Researcher: How does a binder cover a patch of protein where exposed hydrophobic side chains lie beside positive charges and polar groups that are costly to take out of water? That is the problem posed by this mostly helical site on a CBS domain-containing protein from Alphaproteobacteria.

The target sequence is: MTDAGTIEPYMRTEFLRLHPDTVIRRAIAELLASGESAAPVVDDSGHLVGIFTQKDCFAPALQSAYYQSWPDTVARFMTAEVRTLDAHCGLIAAAEIFHGEPFRAFPVTQGGSLVGMLSRADLLAAFIAFG

The starting minibinder, 86 residues long, is: MHFDLGEYGNNFDAFLFATDTAAYFGRNKEEVTEKELQDFKRFLEELAERAERSPEDENADDFVEFGEHLIEMAEDLLEEARRRGN

Computed backbone of the complex, before any changes:
């Protein structure tokens, strides 16, 4: 297991991306349609600026019910300080991070750029394949 | 307005409907009827009960809490409608 390789070959490169200016009602609908528990939030320059999760949907919905409109964007309700994995991260190190975190998926970066997503299922498949 | 939780196979779809409905009733509170509000309250109670039966859902507690907030809103609107309909 200590020589299991890195996460890069096993990460997903096709995944839902949201923009910080996306209207929150649309973002919730897109997240639901994708079947994902979370989506990275990426600005016009391609920089990862946050993560938007199913749990993040409840506060804006309550505000919408009270104020009778969905006026806000993803930026207000996303988690702006998101844990990421480096593409060269080892599989064992990634497993340790998944153990300590509530997320089922993490954005993967390389050279500071978002290059993928890695889920718990992806990681399990990587351990099976590597070995 | 018709309220059937069975039409919503997952709690997020029901959650979005409930949110939009609460906002609609808030915008139209002088026109909403007691029957509509009673039916909506029952829908919300059923949603909360369904969420409680699914403790493995990582969002179950959030659905219950959200439902409780909307039920309180519906109860307030219902009392107002009863005063008008008296």
């Amino acid at each position: 297991m200590t020589d299991a390789g890195t996460i890069e070959p096993y990460m997903r490169t096709e995944f839902l991306r949201l923009h910080p200016d996306t209207v929150i009602r649309r973002a919730i609908a897109e997240l639901l349609a994708s079947g994902e528990s979370a989506a990275p939030v990426v600005d016009d320059s391609g920089h990862l600026v946050g993560i938007f999760t199913q749990k993040d949907c409840f506060a804006p919905a309550l505000q919408s019910a009270y104020y009778q409109s969905w006026p806000d964007t993803v930026a207000r309700f996303m988690t702006a300080e998101v844990r990421t994995l480096d593409a060269h991260c080892g599989l064992i190190a990634a497993a340790e991070i998944f153990h300590g975190e509530p997320f089922r998926a993490f954005p993967v970066t390389q050279g500071g750029s978002l290059v993928g997503m890695l889920s718990r299922a992806d990681l399990l498949a990587a351990f099976i394949a590597f070995g | 307005m018709h309220f059937d939780l069975g039409e919503y196979g997952n709690n997020f779809d029901a959650f979005l409907f409930a949110t939009d409905t609460a906002a609609y009733f808030g915008r139209n509170k002088e026109e909403v009827t007691e029957k509509e509000l009673q039916d909506f309250k029952r829908f919300l109670e059923e949603l909360a009960e369904r969420a409680e039966r699914s403790p493995e859902d990582e969002n179950a507690d959030d659905f219950v809490e959200f439902g409780e907030h909307l039920i309180e809103m519906a109860e307030d609107l219902l009392e107002e409608a009863r005063r008008r309909g008296n």

Modeller: The binder meets the site with its first and third helices and the loop leading into the third. All structures and binding effects here come from computation, with none measured experimentally. Each design is compared with the working design, the best one up to that point.

Researcher: What does Phe12Asp do in the binder's first helix?

Modeller: Predicted affinity decreases sharply. Phe12 rests against target Leu32, Gln54, Cys57 and Phe58, whereas the aspartate design cannot be placed reliably. Putting a charge on this largely nonpolar surface is probably costly.

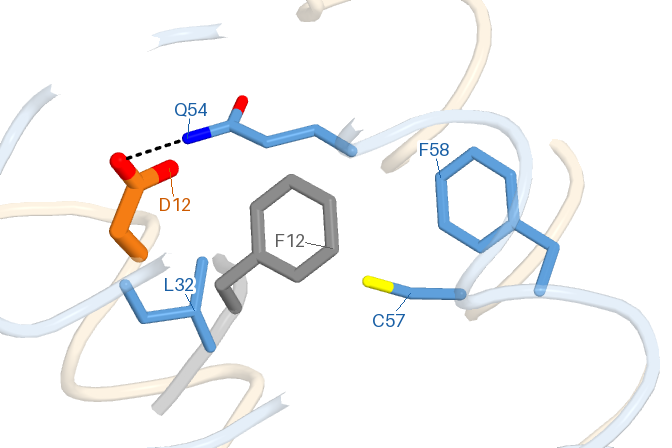
Phe12Asp is shown with the old side chain in gray, the new one in orange, and target Leu32, Gln54, Cys57 and Phe58 in blue. These views use one predicted model apiece and draw its polar contacts as dashes; the discussion ignores those that don't recur across predictions.

Researcher: And Phe15Asp, Asp20His and Phe66Gln together?

Modeller: They are predicted to destabilize the complex greatly, leaving no dependable bound structure. Originally, binder Phe15 and Phe66 both cover target Phe58 and Ala61, while Asp20 forms a salt bridge with target Arg25. Aromatic packing and a charge pair go at once, so the blame cannot be divided.

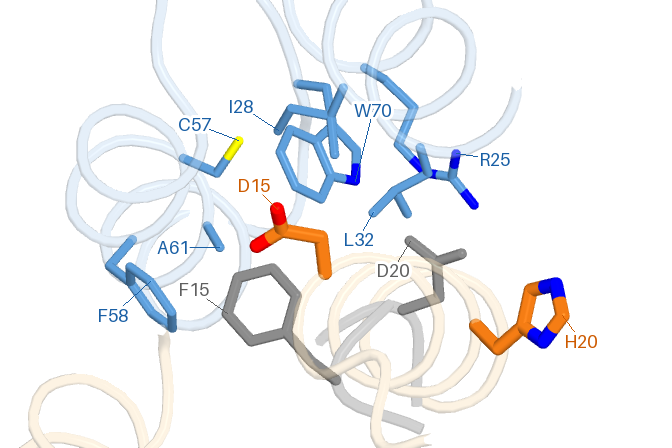
Phe15Asp and Asp20His are overlaid on the earlier pose, near target Arg25, Cys57, Phe58 and Ala61.

Researcher: What about Leu16Asp?

Modeller: Predicted affinity decreases steeply. Leu16, in the first helix, lies against target Ile28 and Leu32, and with aspartate the binder's position becomes uncertain. Those hydrocarbon side chains presumably offer a carboxylate nothing in exchange for its water.

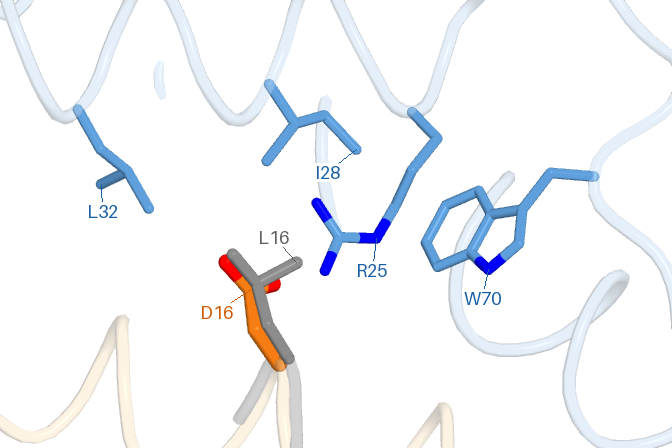
Leu16Asp is superimposed on the earlier pose beside target Arg25, Ile28, Leu32 and Trp70.

Researcher: How does Asp20Phe fare in that helix?

Modeller: Predicted affinity is essentially unchanged, so the starting design stays. The salt bridge to target Arg25 gives way to packing against target Ala61, Ala65 and Trp70. The binder shifts, and its Glu58 loses a salt bridge to target Arg104. New nonpolar contact may offset the lost charge pairs.

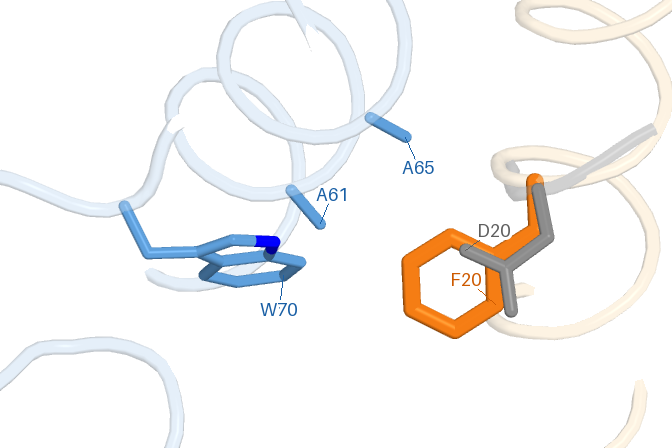
Asp20Phe appears with target Ala61, Ala65 and Trp70, the old binder overlaid on the new pose.

Researcher: What happens with Ala22Met?

Modeller: Predicted affinity increases, and this becomes the working design. Ala22, in the first helix, only grazes target Ala65. Methionine settles against it, and binder Leu70 now reaches it too. A long, flexible side chain seems to fill the room left beside the small target residue.

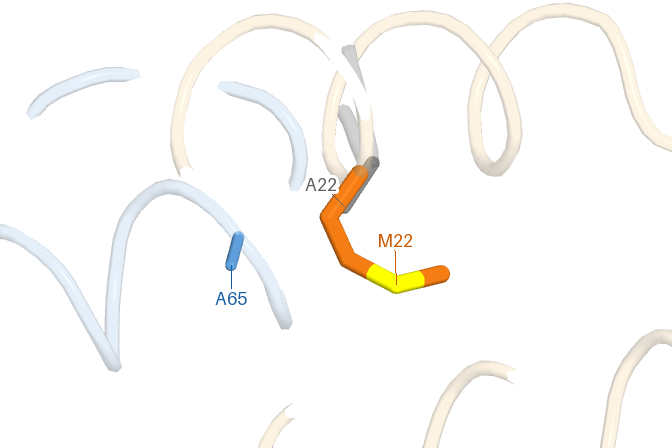
Ala22Met is shown beside target Ala65.

Researcher: And Asn59Ala, in the loop?

Modeller: It is predicted to destabilize the complex. Asn59 hydrogen bonds to target Gln54 and leans on target Phe58. Alanine cannot make that bond and scarcely reaches the ring, suggesting that the amide supplies both polar recognition and fit.

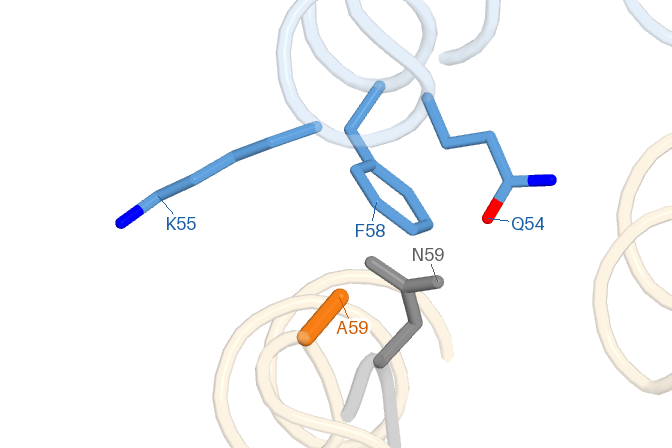
Asn59Ala is shown with target Gln54, Lys55 and Phe58.

Researcher: What comes of Ala23Val, Glu72Gly and Leu78Ile?

Modeller: The set is predicted to stabilize the complex, and all three are carried forward. Val23, in the first helix, keeps alanine's contact with target Gln68 and adds target Ser64. Binder positions 72 and 78, in the third helix, have no consistent target contact before or after. Valine's extra bulk is a plausible explanation, but no design tests it alone.

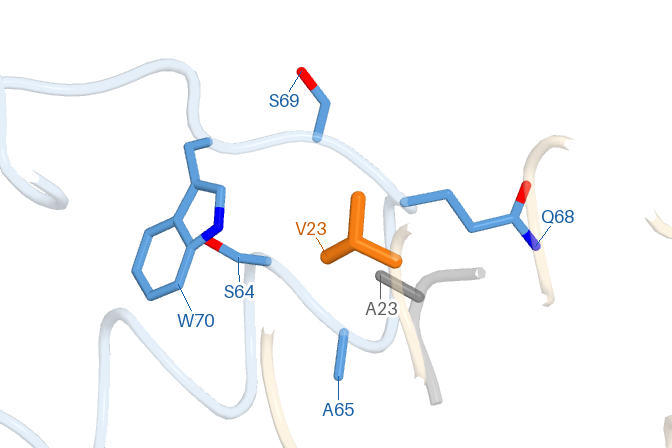
Ala23Val is shown among target Ser64, Ala65, Gln68, Ser69 and Trp70.

Researcher: What does Leu16Tyr do?

Modeller: Predicted affinity decreases. In the working design, Leu16 touches target Arg25, Ala29, Leu32 and Trp70. Tyrosine gains target Ile28 but leaves Arg25 and Trp70. Given the aspartate result as well, this spot appears to suit a moderately sized nonpolar side chain.

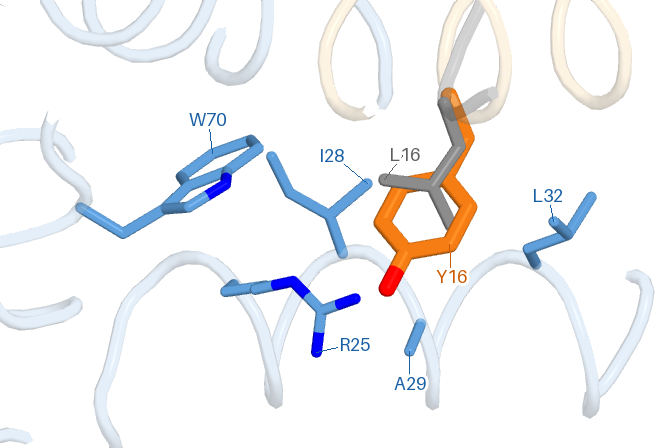
Leu16Tyr is shown with target Arg25, Ile28, Ala29, Leu32 and Trp70.

Researcher: How about Phe15Trp, Arg27Glu and Asp62Leu?

Modeller: Together they bring a large decrease in predicted affinity. Trp15 keeps phenylalanine's partners, but Glu27 loses arginine's hydrogen bond to the backbone of target Gln68, and Leu62 replaces a salt bridge to target Lys55 with simple packing. The polar losses may matter, though none is isolated here.

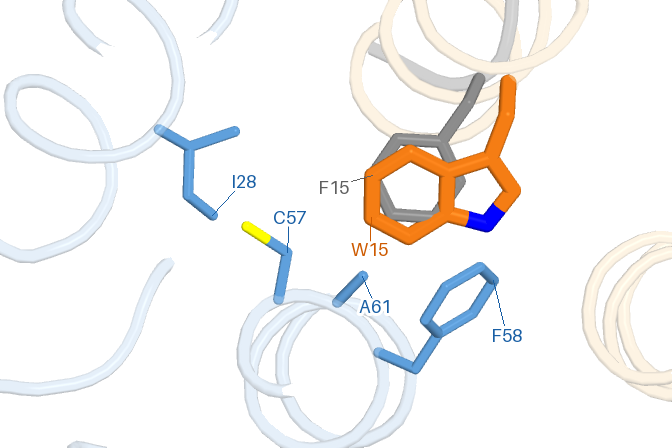
Phe15Trp is shown with target Ile28, Cys57, Phe58 and Ala61.

Researcher: And His69Glu, in the third helix?

Modeller: Predicted affinity holds about level, and the working design keeps histidine. Either side chain lies against target Leu62, so that contact apparently does not require a ring.

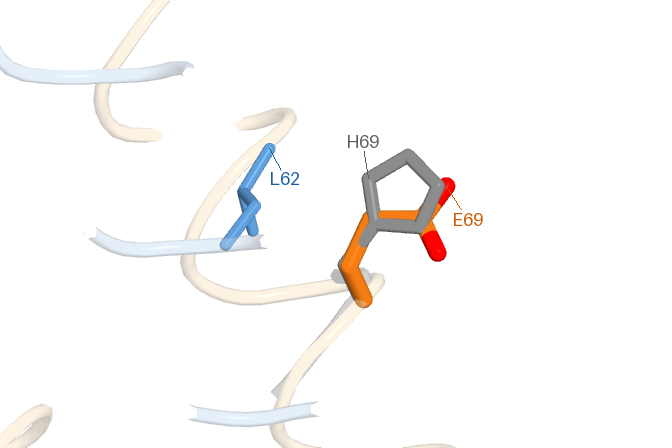
His69Glu is shown next to target Leu62.

Researcher: What is the effect of Asp62Phe in the same helix?

Modeller: It is predicted to destabilize the complex severely. Asp62 pairs with target Lys55 while touching target Phe58. Phenylalanine contacts both but cannot balance the lysine's charge. As with leucine here, hydrophobic contact seems a poor replacement for the salt bridge.

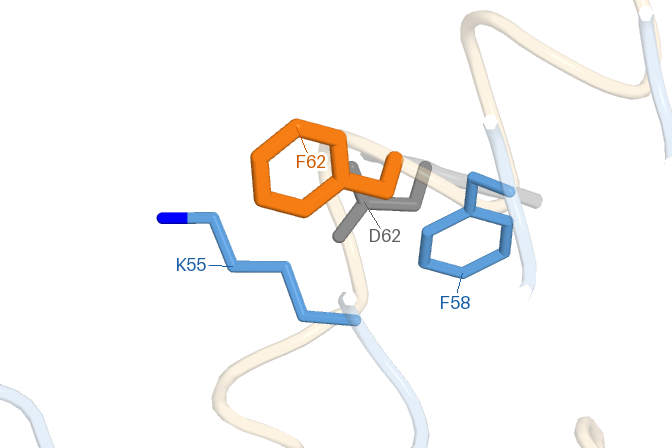
Asp62Phe is shown with target Lys55 and Phe58.

Researcher: What about Asp20Asn?

Modeller: Predicted affinity decreases greatly. In the working design, Asp20 has a salt bridge to target Arg25 and a hydrogen bond to target Trp70. Asparagine, similar in size but neutral, only brushes them. The charge likely matters in this pose, and asparagine lacks the alternative packing that phenylalanine makes.

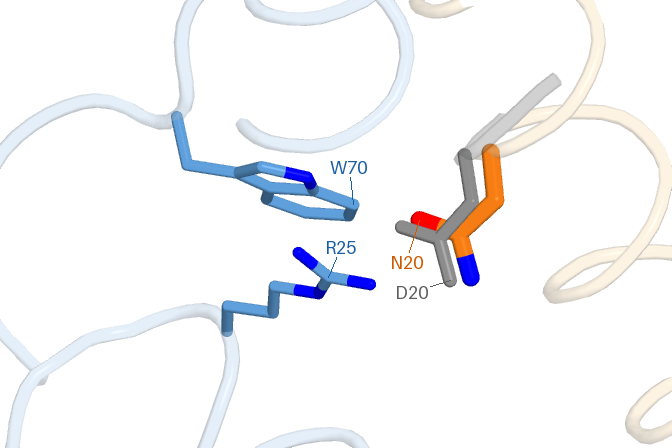
Asp20Asn is shown with target Arg25 and Trp70.

Researcher: How do Phe15Ser, Asp20Glu and Arg27Asn fare?

Modeller: This combination is predicted to destabilize the complex. Glu20 preserves the bonds to target Arg25 and Trp70, and Asn27 still bonds to the backbone of target Gln68, though without arginine's packing. Ser15 gives up target Cys57, Phe58 and Ala61. The missing ring is a likely contributor, but the effects cannot be separated.

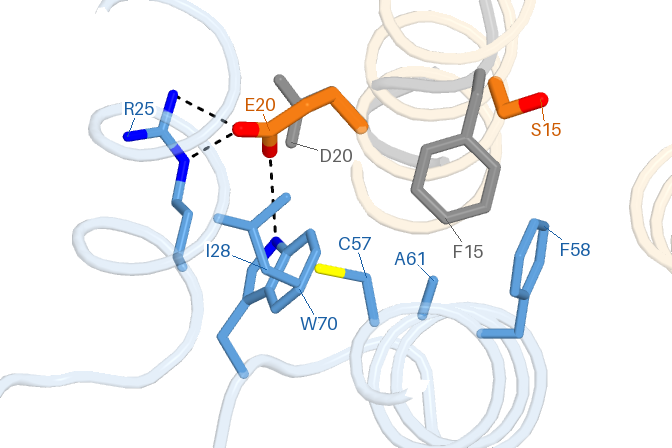
Asp20Glu and Phe15Ser are shown with target Arg25, Cys57, Phe58, Ala61 and Trp70.

Researcher: And Lys29Leu, Glu58Trp and His69Tyr?

Modeller: Predicted affinity decreases by a wide margin. In the loop, Trp58 lies against target Pro102 and Arg104 but forfeits glutamate's salt bridge to Arg104 and a backbone hydrogen bond to target Lys55. Leu29 loses a faint contact with target Gln68, while Tyr69 stays on target Leu62. The lost charge pair may contribute, though it is not tested alone.

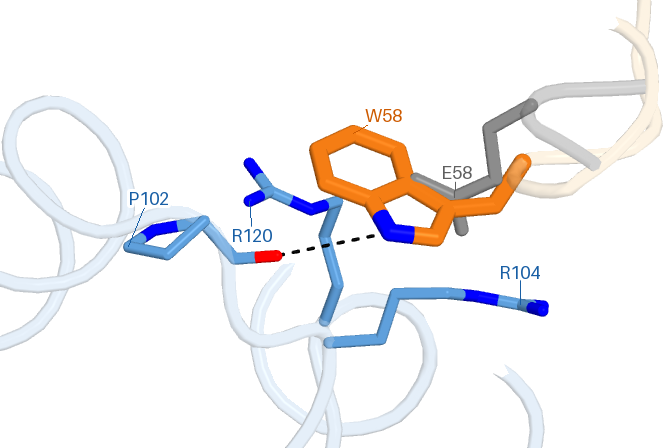
Glu58Trp is shown near target Pro102, Arg104 and Arg120.

Researcher: What follows from Phe12Ala, Leu16Gln and Asp20Ser?

Modeller: They are predicted to destabilize the complex heavily, and no trustworthy binding arrangement emerges. The substitutions remove the hydrophobic side chains around target Leu32 and the carboxylate facing target Arg25 and Trp70. Together they probably strip the first helix of much of its grip.

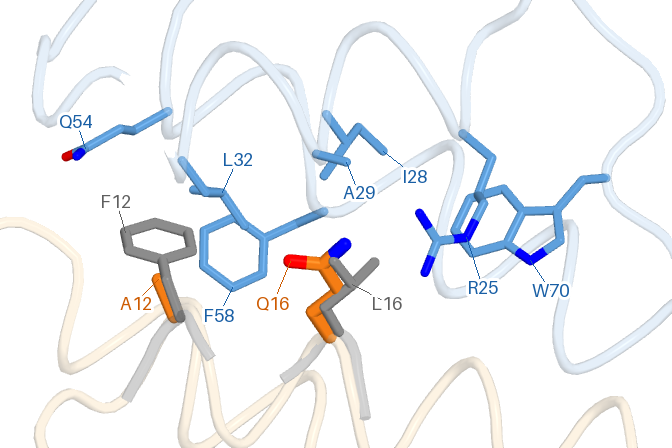
Leu16Gln and Phe12Ala are overlaid on the earlier pose, near target Arg25, Ala29, Leu32, Gln54, Phe58 and Trp70.

Researcher: What does Asp13Ala do?

Modeller: Predicted affinity increases, and alanine joins the working design. Asp13, in the first helix, has no lasting target contact, whereas Ala13 sits against target Leu32. Neighbouring binder Phe12 trades target Phe58 for Ile28, Leu31 and Cys57. A methyl group probably suits the leucine better than a charge does. Similar Phe12 rearrangements occur in designs with lower predicted affinity, so that movement alone does not explain the gain.

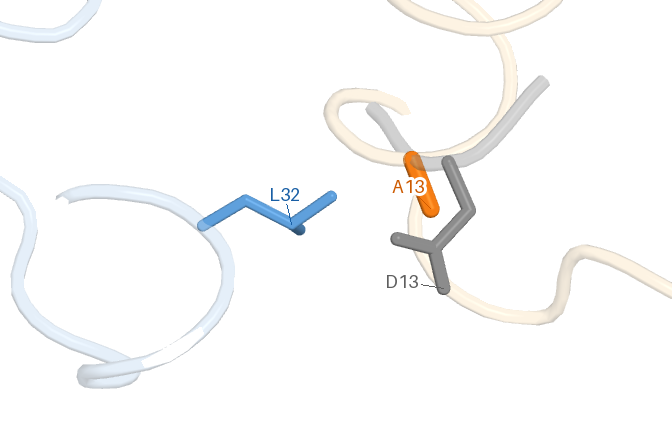
Asp13Ala is shown beside target Leu32.

Researcher: How about Phe12Asn?

Modeller: Predicted affinity decreases. Phe12 now spans target Ile28, Leu31, Leu32, Gln54 and Cys57, of which asparagine retains only Leu32. Binder Ala13 also loses its contact with that leucine. A small polar residue apparently cannot replace the ring's broad surface, even when uncharged.

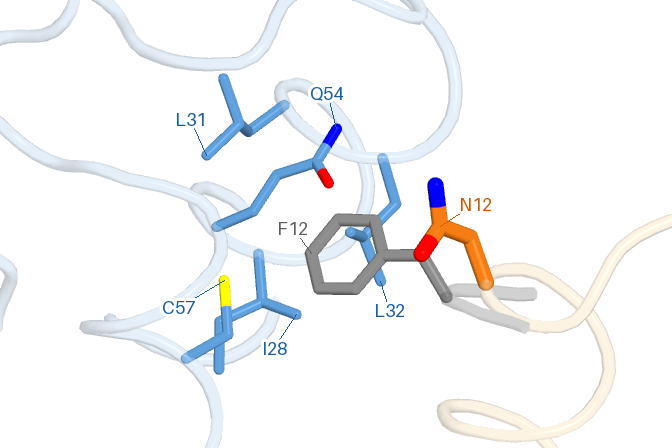
Phe12Asn is shown with target Ile28, Leu31, Leu32, Gln54 and Cys57.

Researcher: And Asp20Lys?

Modeller: Lysine is predicted to destabilize the complex strongly. The bonds to target Arg25 and Trp70 disappear, Lys20 finds no stable partner, and the binder shifts, with its Phe12, Ala13 and Phe15 each losing packing. Repulsion from the arginine is a reasonable inference.

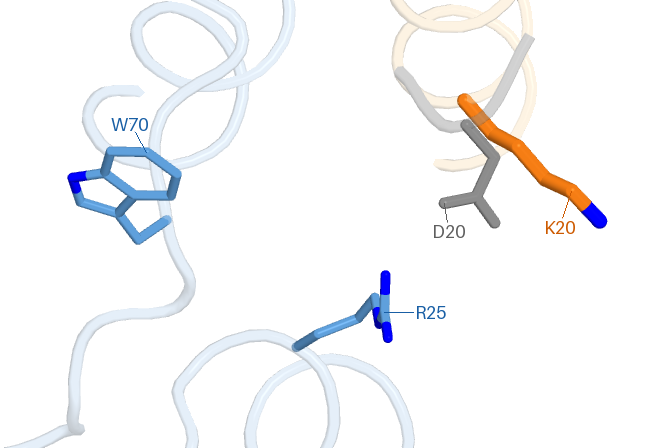
Asp20Lys is shown with target Arg25 and Trp70.

Researcher: Which design ranks highest overall?

Modeller: The one carrying Asp13Ala, Ala22Met, Ala23Val, Glu72Gly and Leu78Ile. Its predicted affinity is far above that of the starting design, and its interface is modelled with confidence.

Its sequence is: MHFDLGEYGNNFAAFLFATDTMVYFGRNKEEVTEKELQDFKRFLEELAERAERSPEDENADDFVEFGEHLIGMAEDLIEEARRRGN

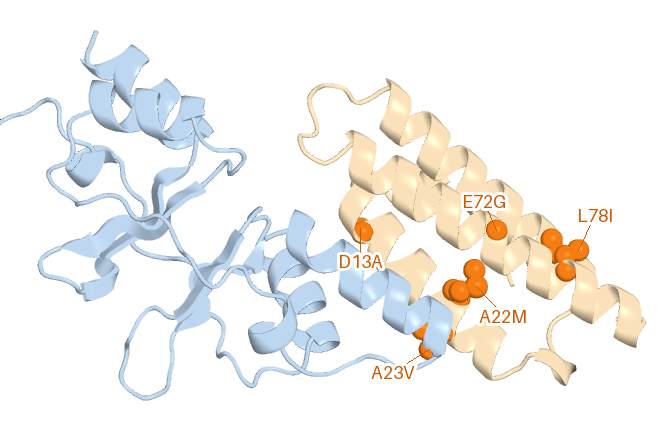
The whole final complex is shown with the target in pale blue, the binder in pale orange, and side chains that differ from the start as orange spheres.

Researcher: So what does this target want from a binder?

Modeller: The predictions favor a hydrophobic centre with matched polar contacts around it. On the binder's first helix, that means aromatic Phe12 and aliphatic Leu16 against the target helix bearing Ile28 and Leu32. Binder Phe15, Phe63 and Phe66 cover target Phe58, although none is tested individually. Small, nonpolar Ala13 and long, flexible Met22 extend the packing to target Leu32 and Ala65, respectively. Binder Val23 may help beside target Ser64, while binder position 69 accepts either histidine or glutamate.

Around that centre, the predictions favor carboxylates at binder positions 20 and 62, facing target Arg25 and Lys55, and a hydrogen-bonding amide at 59 for target Gln54. Binder Glu58 and Arg27 pair with target Arg104 and the Gln68 backbone, though their value is inferred only from combined substitutions.

They argue against small polar or charged residues at binder positions 12 and 16, tyrosine at 16, and asparagine or lysine at 20. Exchanging a salt bridge for hydrophobic bulk is also best avoided: in these designs it leaves predicted affinity about level at best, and otherwise accompanies a large decrease.